# Improving a nanobody against a JAB domain-containing protein

Our target is a JAB domain-containing protein from Planctomycetales: MTDLPTRPPTASELLADPVVVQVLDEAWAESQSDDPENRHEEGGWIYMNLTTAELTTHRATRGEQASIDLSHPPRCEGIVVAKFHTHPNPSSEGWEPGPSASDEIVDDRHGVPDLIRADDGVYVSGPNSRRGGLAGGSGYPT

The starting nanobody, numbered straight along its chain, is: QVQLVESGGGLVQAGGSLRLSCAASGSTLNIFVMGWYRQAPGKQRELVAAIFYNDNTKYADSVKGRFTLSRDNAKNTVYLQMNSLKPEDTAVYYCNVRKEGEYWGQGTQVTVSS

A model of the two together, with the target as the first chain:
Amino acid sequence: MTDLPTRPPTASELLADPVVVQVLDEAWAESQSDDPENRHEEGGWIYMNLTTAELTTHRATRGEQASIDLSHPPRCEGIVVAKFHTHPNPSSEGWEPGPSASDEIVDDRHGVPDLIRADDGVYVSGPNSRRGGLAGGSGYPT
Amino acid sequence: QVQLVESGGGLVQAGGSLRLSCAASGSTLNIFVMGWYRQAPGKQRELVAAIFYNDNTKYADSVKGRFTLSRDNAKNTVYLQMNSLKPEDTAVYYCNVRKEGEYWGQGTQVTVSS
Repeated sequence: MTDLPTRPPTASELLADPVVVQVLDEAWAESQSDDPENRHEEGGWIYMNLTTAELTTHRATRGEQASIDLSHPPRCEGIVVAKFHTHPNPSSEGWEPGPSASDEIVDDRHGVPDLIRADDGVYVSGPNSRRGGLAGGSGYPT
Repeated sequence: QVQLVESGGGLVQAGGSLRLSCAASGSTLNIFVMGWYRQAPGKQRELVAAIFYNDNTKYADSVKGRFTLSRDNAKNTVYLQMNSLKPEDTAVYYCNVRKEGEYWGQGTQVTVSS
């Protein structure tokens, strides 16, 4: 492995990586989705090491009930290959679990997939992803 | 398909400079990385410099501080500015683009005379 990766990881590869699964689970738990007064979006970035292709993560500042700012990834080892965030607001209260139109616009502009953890699983937005589709169930790929 | 056109190689004295260009055309949406490899006679092809879709760069240790890679996104073109050239930099330089697969230029010769 002395050469560059030929492509970023796919959504399936990301969701199969235990580092990614762990950060999504942690972000979901921190979002407090069962607490209507304190629920909020959590998120961050996924980096790929340019030598080893290993994935690492970095958490963003916590968001608001229905928004989070992922526009300023910190400088970390590797390059950003994906973003992630949570949608803690339940669909039973009328919220859309998948990507918003705003998410889709930002994700297309940034050129990496966004993994969106909701109460029914993980959705994917961005280039080369199935638009707005559920990528994994609540337990993710095992 | 992605087609690559390289230019800018040639003969230069040690200590001199050259600027290589590589223009990508065809299906250029979602290019992941563009860059340069080189191969000297009898040696394996090696990475020189690469620029990723988010403008992060990677350089071989042997060229850091002397070579600078840049990109013009409107033209899908990368430029390799090579300064303080040494005879050891003599090689065929190949443009490389990665977009789900790999695409290679035909190579441009750089010769640095002592």

Every structure and every binding outcome in this talk is computed; none has been measured.

## Trial 1: valine 33 to serine

Assuming the binder acquires valine 33 to serine, in CDR1, the complex with the target is predicted to be less stable. Val33 only grazes the target's Leu4 and Pro5. With Ser33 the model settles on no reliable arrangement, so there are no new contacts to read. Perhaps a small polar side chain suits these nonpolar neighbours less well. The starting design remains the current lead.

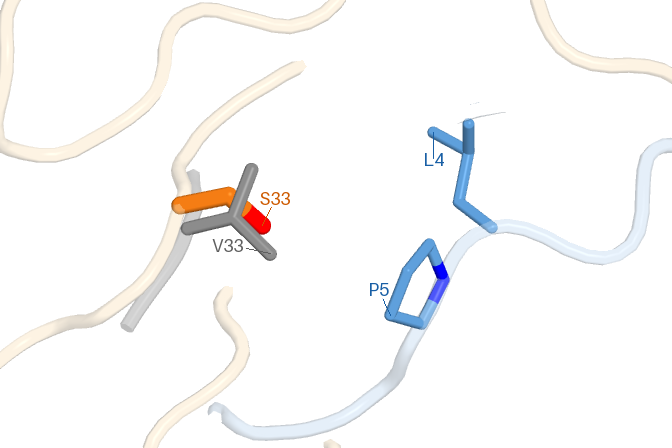
Close-up of valine 33 to serine, with the old side chain in gray, the new one in orange and the target's Leu4 and Pro5 in blue. These views use one predicted model apiece and draw its polar contacts as dashes; the text follows the consensus of the predictions, so the two can differ.

## Trial 2: phenylalanine 32 to aspartate, phenylalanine 52 to arginine

The variant with phenylalanine 32 to aspartate (CDR1) and phenylalanine 52 to arginine (CDR2) shows poorer predicted binding. In the current lead, Phe32 lies against the target's Pro5, Thr6, Arg7, Pro8, Met48 and Ile79, while Phe52 touches its Leu4, Leu50 and Ile79. The variant's pose is not trustworthy. A likely reason is that charged groups fit poorly in such a largely nonpolar area, though the two mutations cannot be separated. The lead stays.

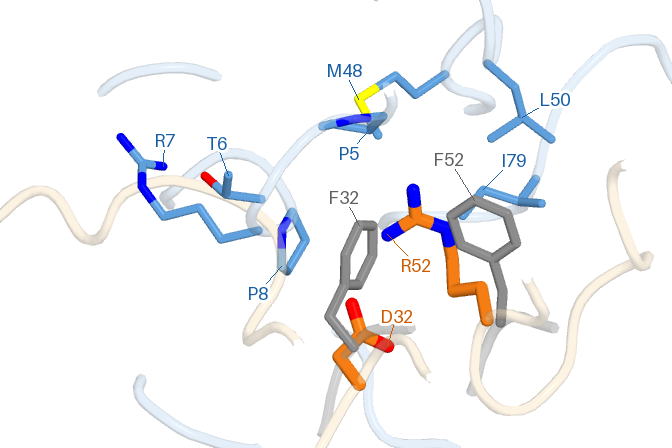
Close-up of phenylalanine 32 to aspartate and phenylalanine 52 to arginine, the variant laid onto the earlier design's pose, with target residues Pro5, Thr6, Arg7, Pro8, Met48, Leu50 and Ile79.

## Trial 3: asparagine 54 to leucine

The variant with asparagine 54 to leucine, in CDR2, set against the current lead, is predicted to be a far stronger binder of the target. Asn54 makes only slight contact with the target's Ile79 and Val80. Leu54 instead rests on its Ser71, Pro73 and His110. Elsewhere, the binder's Asn30 gains a backbone-to-backbone hydrogen bond with the target's Asp108, and Phe32 reaches Val112, while Phe52 lets go of Leu50 and Asn56 of Ile79. The gain probably owes something to a nonpolar side chain finding a surface that includes a proline. This variant becomes the current lead.

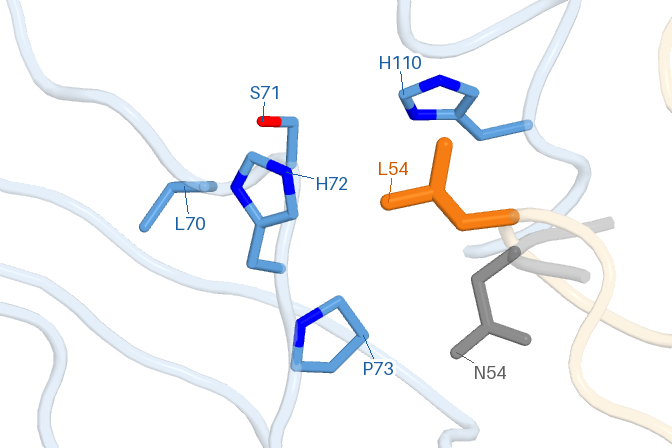
Close-up of asparagine 54 to leucine, the old binder laid onto the new pose, with target residues Leu70, Ser71, His72, Pro73 and His110.

## Trial 4: arginine 98 to asparagine

Binding was evaluated for arginine 98 to asparagine, in CDR3, which is predicted to hurt binding badly. Arg98 forms a salt bridge with the target's Asp3, hydrogen-bonds through its side chain to the backbone of Leu4, and lies against Leu4 and Thr6. With Asn98 no dependable pose emerges. Asparagine is shorter and uncharged, so it cannot replace the salt bridge, which plausibly accounts for much of the loss. The leucine 54 design remains the lead.

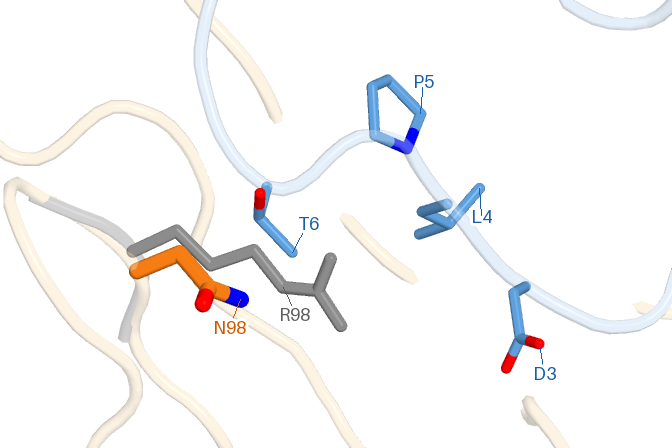
Close-up of arginine 98 to asparagine, with target residues Asp3, Leu4, Pro5 and Thr6.

## Trial 5: leucine 29 to arginine, asparagine 30 to arginine

The interaction made by the variant with leucine 29 to arginine and asparagine 30 to arginine, both in CDR1, is predicted to gain strength over the current lead. Leu29 rests on the target's Asp108; Arg29 forms a salt bridge with it. Asn30 already bonds to Asp108 and touches Pro127. Arg30 keeps the backbone-to-backbone bond, adds its own salt bridge to Asp108, and hydrogen-bonds through its side chain to the backbone of Gly126 and Ser129. Positive charge beside an aspartate is a sensible explanation, but the pair shares the credit. Both arginines are carried forward in the new lead.

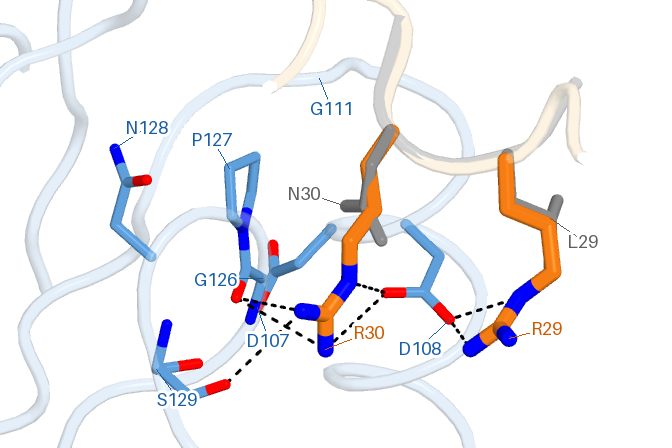
Close-up of asparagine 30 to arginine and leucine 29 to arginine, with target residues Asp107, Asp108, Gly111, Gly126, Pro127, Asn128 and Ser129.

## Trial 6: phenylalanine 32 to isoleucine, glycine 101 to leucine

Assuming the binder acquires phenylalanine 32 to isoleucine (CDR1) and glycine 101 to leucine (CDR3), the complex with the target is predicted to be far less stable. Phe32 now lies against the target's Pro5, Arg7, Pro8, Val81 and Val112, and Gly101 lightly meets Thr6. The variant gives no pose we can rely on. Isoleucine is nonpolar but lacks the aromatic ring, which may matter here; leucine 101 could equally be at fault. The lead is unchanged.

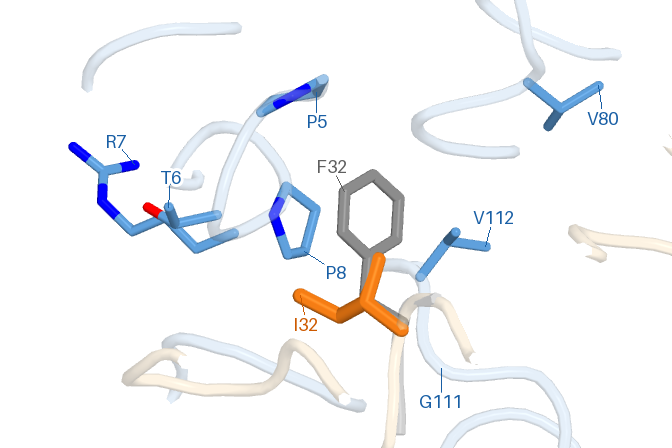
Close-up of phenylalanine 32 to isoleucine, the variant laid onto the earlier design's pose, with target residues Pro5, Thr6, Arg7, Pro8, Val80, Gly111 and Val112.

## Trial 7: phenylalanine 32 to tyrosine, arginine 98 to tyrosine

The variant with phenylalanine 32 to tyrosine and arginine 98 to tyrosine shows far poorer predicted binding. The whole pose shifts. Tyr32 keeps the target's Arg7, Pro8 and Val112 but leaves Pro5 and Val81. Tyr98 touches Thr6, Arg7 and Pro8 and hydrogen-bonds to Asn128, yet Arg98's links to Asp3 and Leu4 are gone, as is the hydrogen bond from the binder's Tyr37 to Asp3. Losing the positive charge at 98 probably contributes, in line with trial 4, but the share due to Tyr32 is unknown. The lead stays.

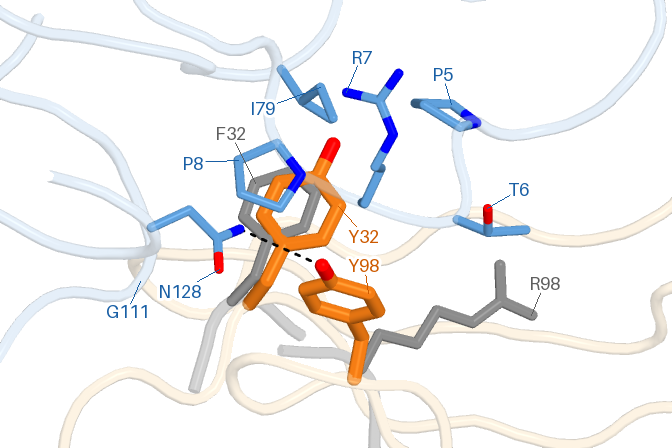
Close-up of phenylalanine 32 to tyrosine and arginine 98 to tyrosine, with target residues Pro5, Thr6, Arg7, Pro8, Ile79, Gly111 and Asn128.

## Trial 8: phenylalanine 32 to tyrosine, phenylalanine 52 to tyrosine

The variant with phenylalanine 32 to tyrosine and phenylalanine 52 to tyrosine, set against the current lead, is predicted to be a far weaker binder of the target. Tyr32 keeps the target's Pro5, Arg7, Pro8 and Val112 and loses Val81. Tyr52 keeps Ile79 and loses Leu4. Arg98 even gains a side-chain hydrogen bond to the backbone of Pro5. Adding polar hydroxyls among nonpolar residues may be costly, but these modest contact changes do not explain so large a drop. The lead holds.

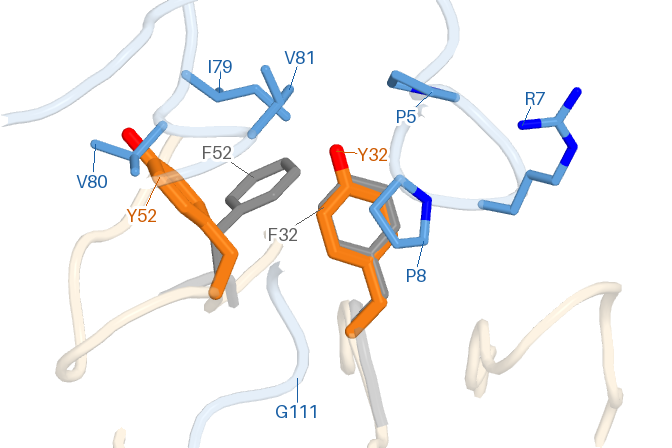
Close-up of phenylalanine 32 to tyrosine and phenylalanine 52 to tyrosine, with target residues Pro5, Arg7, Pro8, Ile79, Val80, Val81 and Gly111.

## Trial 9: alanine 50 to glycine, tyrosine 53 to phenylalanine

Binding was evaluated for alanine 50 to glycine and tyrosine 53 to phenylalanine, both in CDR2, which together are predicted to hurt binding. Position 50 brushes the target's Leu4 before and after. Tyr53 sits among Trp45, Pro73, Val80, Lys83, His110 and Val112, and hydrogen-bonds through its side chain to the backbone of Leu70. Phe53 keeps all those neighbours but, without a hydroxyl, loses the bond. That loss is a reasonable suspect, though glycine 50 may contribute. The lead is retained.

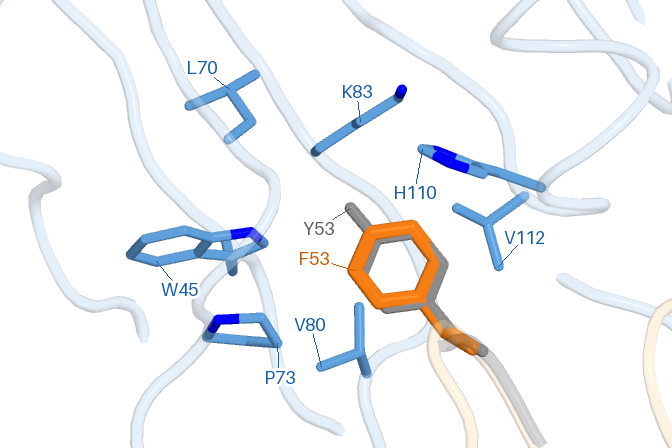
Close-up of tyrosine 53 to phenylalanine, with target residues Trp45, Leu70, Pro73, Val80, Lys83, His110 and Val112.

## Trial 10: arginine 30 to asparagine, leucine 54 to asparagine

The interaction made by the variant with arginine 30 to asparagine and leucine 54 to asparagine is predicted to lose much of its strength against the current lead. Both positions return to their starting residues. At stake are Arg30's salt bridge to the target's Asp108 and Leu54's contacts with Ser71, Pro73 and His110. No reliable pose shows what replaces them. Losing nonpolar contact at 54 fits trial 3, but this pair does not isolate it. The lead keeps Arg30 and Leu54.

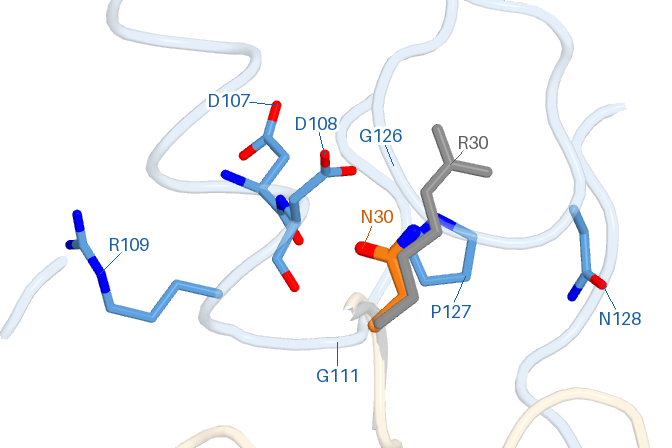
Close-up of arginine 30 to asparagine, the variant laid onto the earlier design's pose, with target residues Asp107, Asp108, Arg109, Gly111, Gly126, Pro127 and Asn128.

## Trial 11: arginine 29 to phenylalanine, phenylalanine 32 to tryptophan

Assuming the binder acquires arginine 29 to phenylalanine and phenylalanine 32 to tryptophan, the complex with the target is predicted to be less stable. Phe29 has no charge to pair with the target's Asp108 and merely skims it, a plausible cost. Trp32 keeps Pro5, Arg7, Pro8 and Val112, adds Ile79 and Gly111, and gives up Val81. Which mutation does the harm remains open. The lead stays.

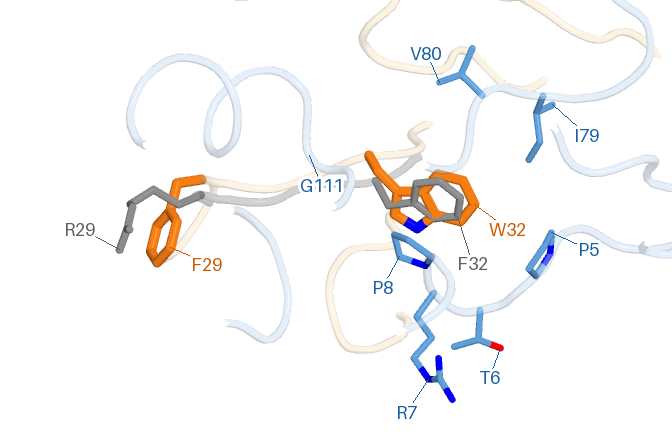
Close-up of phenylalanine 32 to tryptophan and arginine 29 to phenylalanine, with target residues Pro5, Thr6, Arg7, Pro8, Ile79, Val80 and Gly111.

## Trial 12: glutamate 100 to glycine

The glutamate 100 to glycine variant, in CDR3, shows essentially unchanged predicted binding. Glu100 only skirts the target's Asn128. Gly100 forms a backbone-to-backbone hydrogen bond with Thr6, while the binder's Tyr37 loses its contact with Asp3. A side chain with so little contact probably has little to lose. The mutation is not carried forward.

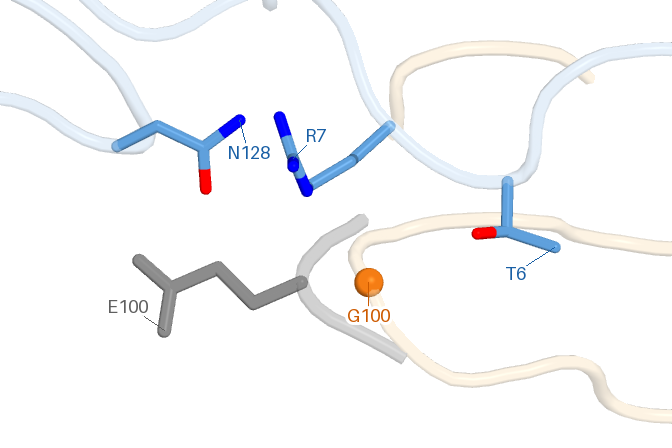
Close-up of glutamate 100 to glycine, with target residues Thr6, Arg7 and Asn128.

## Trial 13: arginine 30 to threonine

The arginine 30 to threonine variant, set against the current lead, is predicted to be a roughly equivalent binder of the target. Thr30 still touches the target's Asp108 and Pro127, but the salt bridge and the hydrogen bonds to Asp108, Gly126 and Ser129 disappear. Meanwhile, Tyr53 gains a hydrogen bond to Trp45. Arg29 may supply enough positive charge beside Asp108 to cover the loss. The lead keeps Arg30.

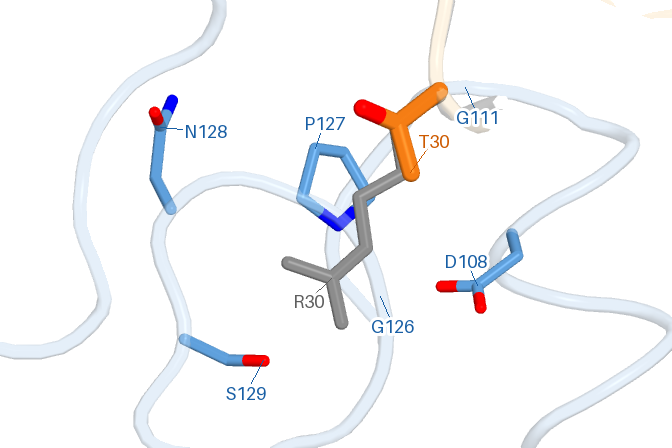
Close-up of arginine 30 to threonine, with target residues Asp108, Gly111, Gly126, Pro127, Asn128 and Ser129.

## Trial 14: phenylalanine 32 to tryptophan, alanine 50 to tyrosine

Binding was evaluated for phenylalanine 32 to tryptophan and alanine 50 to tyrosine, which together are predicted to hurt binding. Trp32 keeps every contact of Phe32, adds the target's Ile79 and Gly111, and hydrogen-bonds through its side chain to the backbone of Val80. Tyr50 reaches Met1, Leu4 and Ile79, while Phe52 loses Leu4. More contacts, yet a worse prediction: the contacts do not explain it. The lead is unchanged.

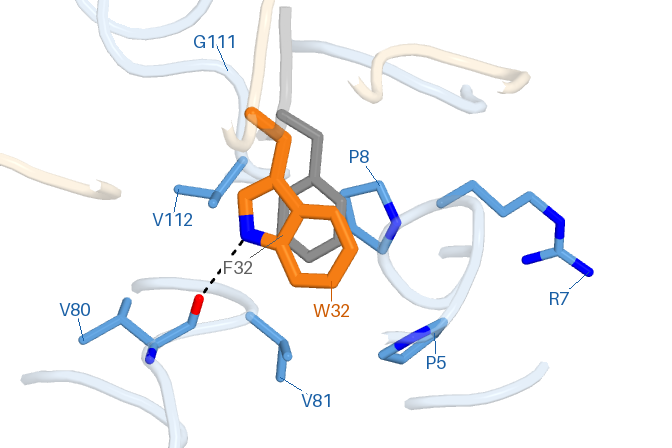
Close-up of phenylalanine 32 to tryptophan, with target residues Pro5, Arg7, Pro8, Val80, Val81, Gly111 and Val112.

## Trial 15: asparagine 56 to serine, glycine 101 to lysine

The interaction made by the variant with asparagine 56 to serine (CDR2) and glycine 101 to lysine (CDR3) is predicted to gain strength over the current lead. Neither residue at 56 holds a steady target contact, and Lys101, like Gly101, only lightly meets the target's Thr6. Elsewhere, Lys58 comes to rest on Leu50, and Arg98 adds a side-chain hydrogen bond to the backbone of Pro5. The mutated side chains' own contacts leave the gain unexplained. Both mutations enter the new lead.

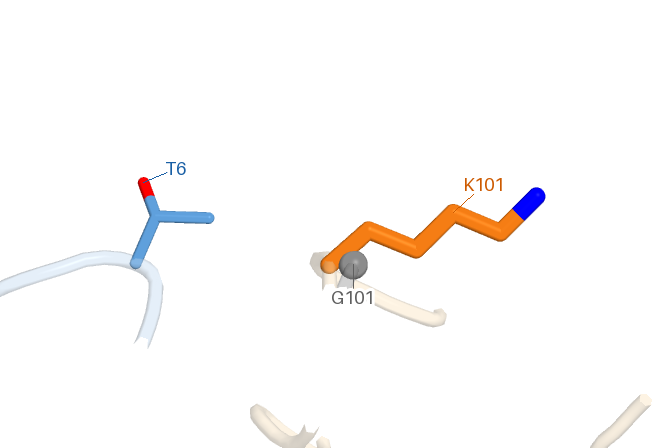
Close-up of glycine 101 to lysine, with the target's Thr6.

## Trial 16: arginine 98 to methionine

Assuming the binder acquires arginine 98 to methionine, the complex with the target is predicted to be far less stable. In this lead, Arg98 hydrogen-bonds through its side chain to the backbone of the target's Leu4 and Pro5 and rests on Leu4 and Thr6. Met98 keeps only Thr6. Arg30 also loses its backbone bond to Asp108. Methionine's nonpolar side chain cannot replace arginine's hydrogen bonds, a likely part of the cost. The lead survives.

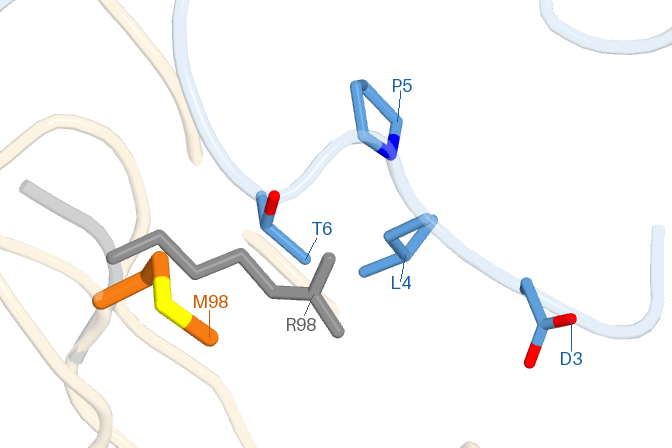
Close-up of arginine 98 to methionine, with target residues Asp3, Leu4, Pro5 and Thr6.

## The final design

The overall best is the design from trial 15, predicted to bind far better than the start. It carries Arg29, Arg30, Leu54, Ser56 and Lys101: QVQLVESGGGLVQAGGSLRLSCAASGSTRRIFVMGWYRQAPGKQRELVAAIFYLDSTKYADSVKGRFTLSRDNAKNTVYLQMNSLKPEDTAVYYCNVRKEKEYWGQGTQVTVSS

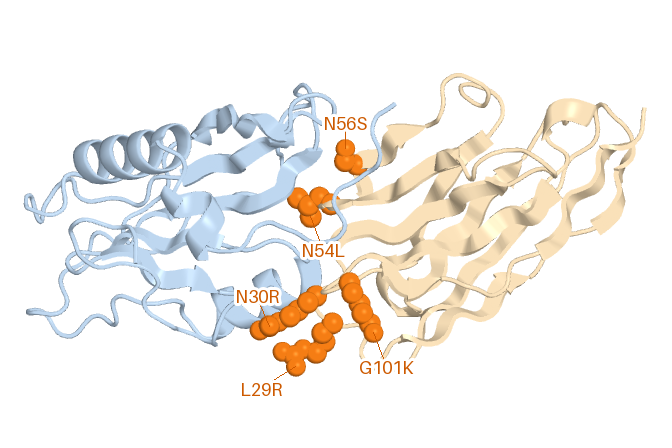
The whole final complex, with the target in pale blue, the binder in pale orange, and the side chains that differ from the start as orange spheres.

## What this target wants from a binder

The clearest demand is at position 98. The predictions favor arginine, which can hydrogen-bond to the target's N-terminal stretch around Leu4 and Pro5. Asparagine and methionine each cost a great deal alone, and tyrosine did no better in company.

Position 54 favors a nonpolar side chain against Ser71, Pro73 and His110; leucine alone brought a large predicted gain.

Position 32 favors phenylalanine, near Pro5, Arg7, Pro8 and Val112. Aspartate, isoleucine, tyrosine and tryptophan all appeared in weaker designs, but always beside another mutation, so the preference is suggestive. The same caution covers phenylalanine at 52, where arginine and tyrosine fared poorly in pairs, and tyrosine at 53, whose hydroxyl bonds to the backbone of Leu70. Position 50 may prefer alanine, since neither glycine nor tyrosine appeared in a better design. At 33, valine is favored over serine.

Near Asp108, positive charge at 29 and 30 is favored as a pair. Arginine 30 seems replaceable by threonine while Arg29 remains. Position 100 tolerates glycine. Serine 56 and lysine 101 help together, for reasons the contacts do not show.

What to avoid, then, is giving up arginine 98 or placing a polar side chain at 54. Charge in the nonpolar area around 32 and 52 also looks unwise. And extra contacts alone are no guarantee: the tryptophan 32 and tyrosine 50 pair gained several and was still predicted to bind less well.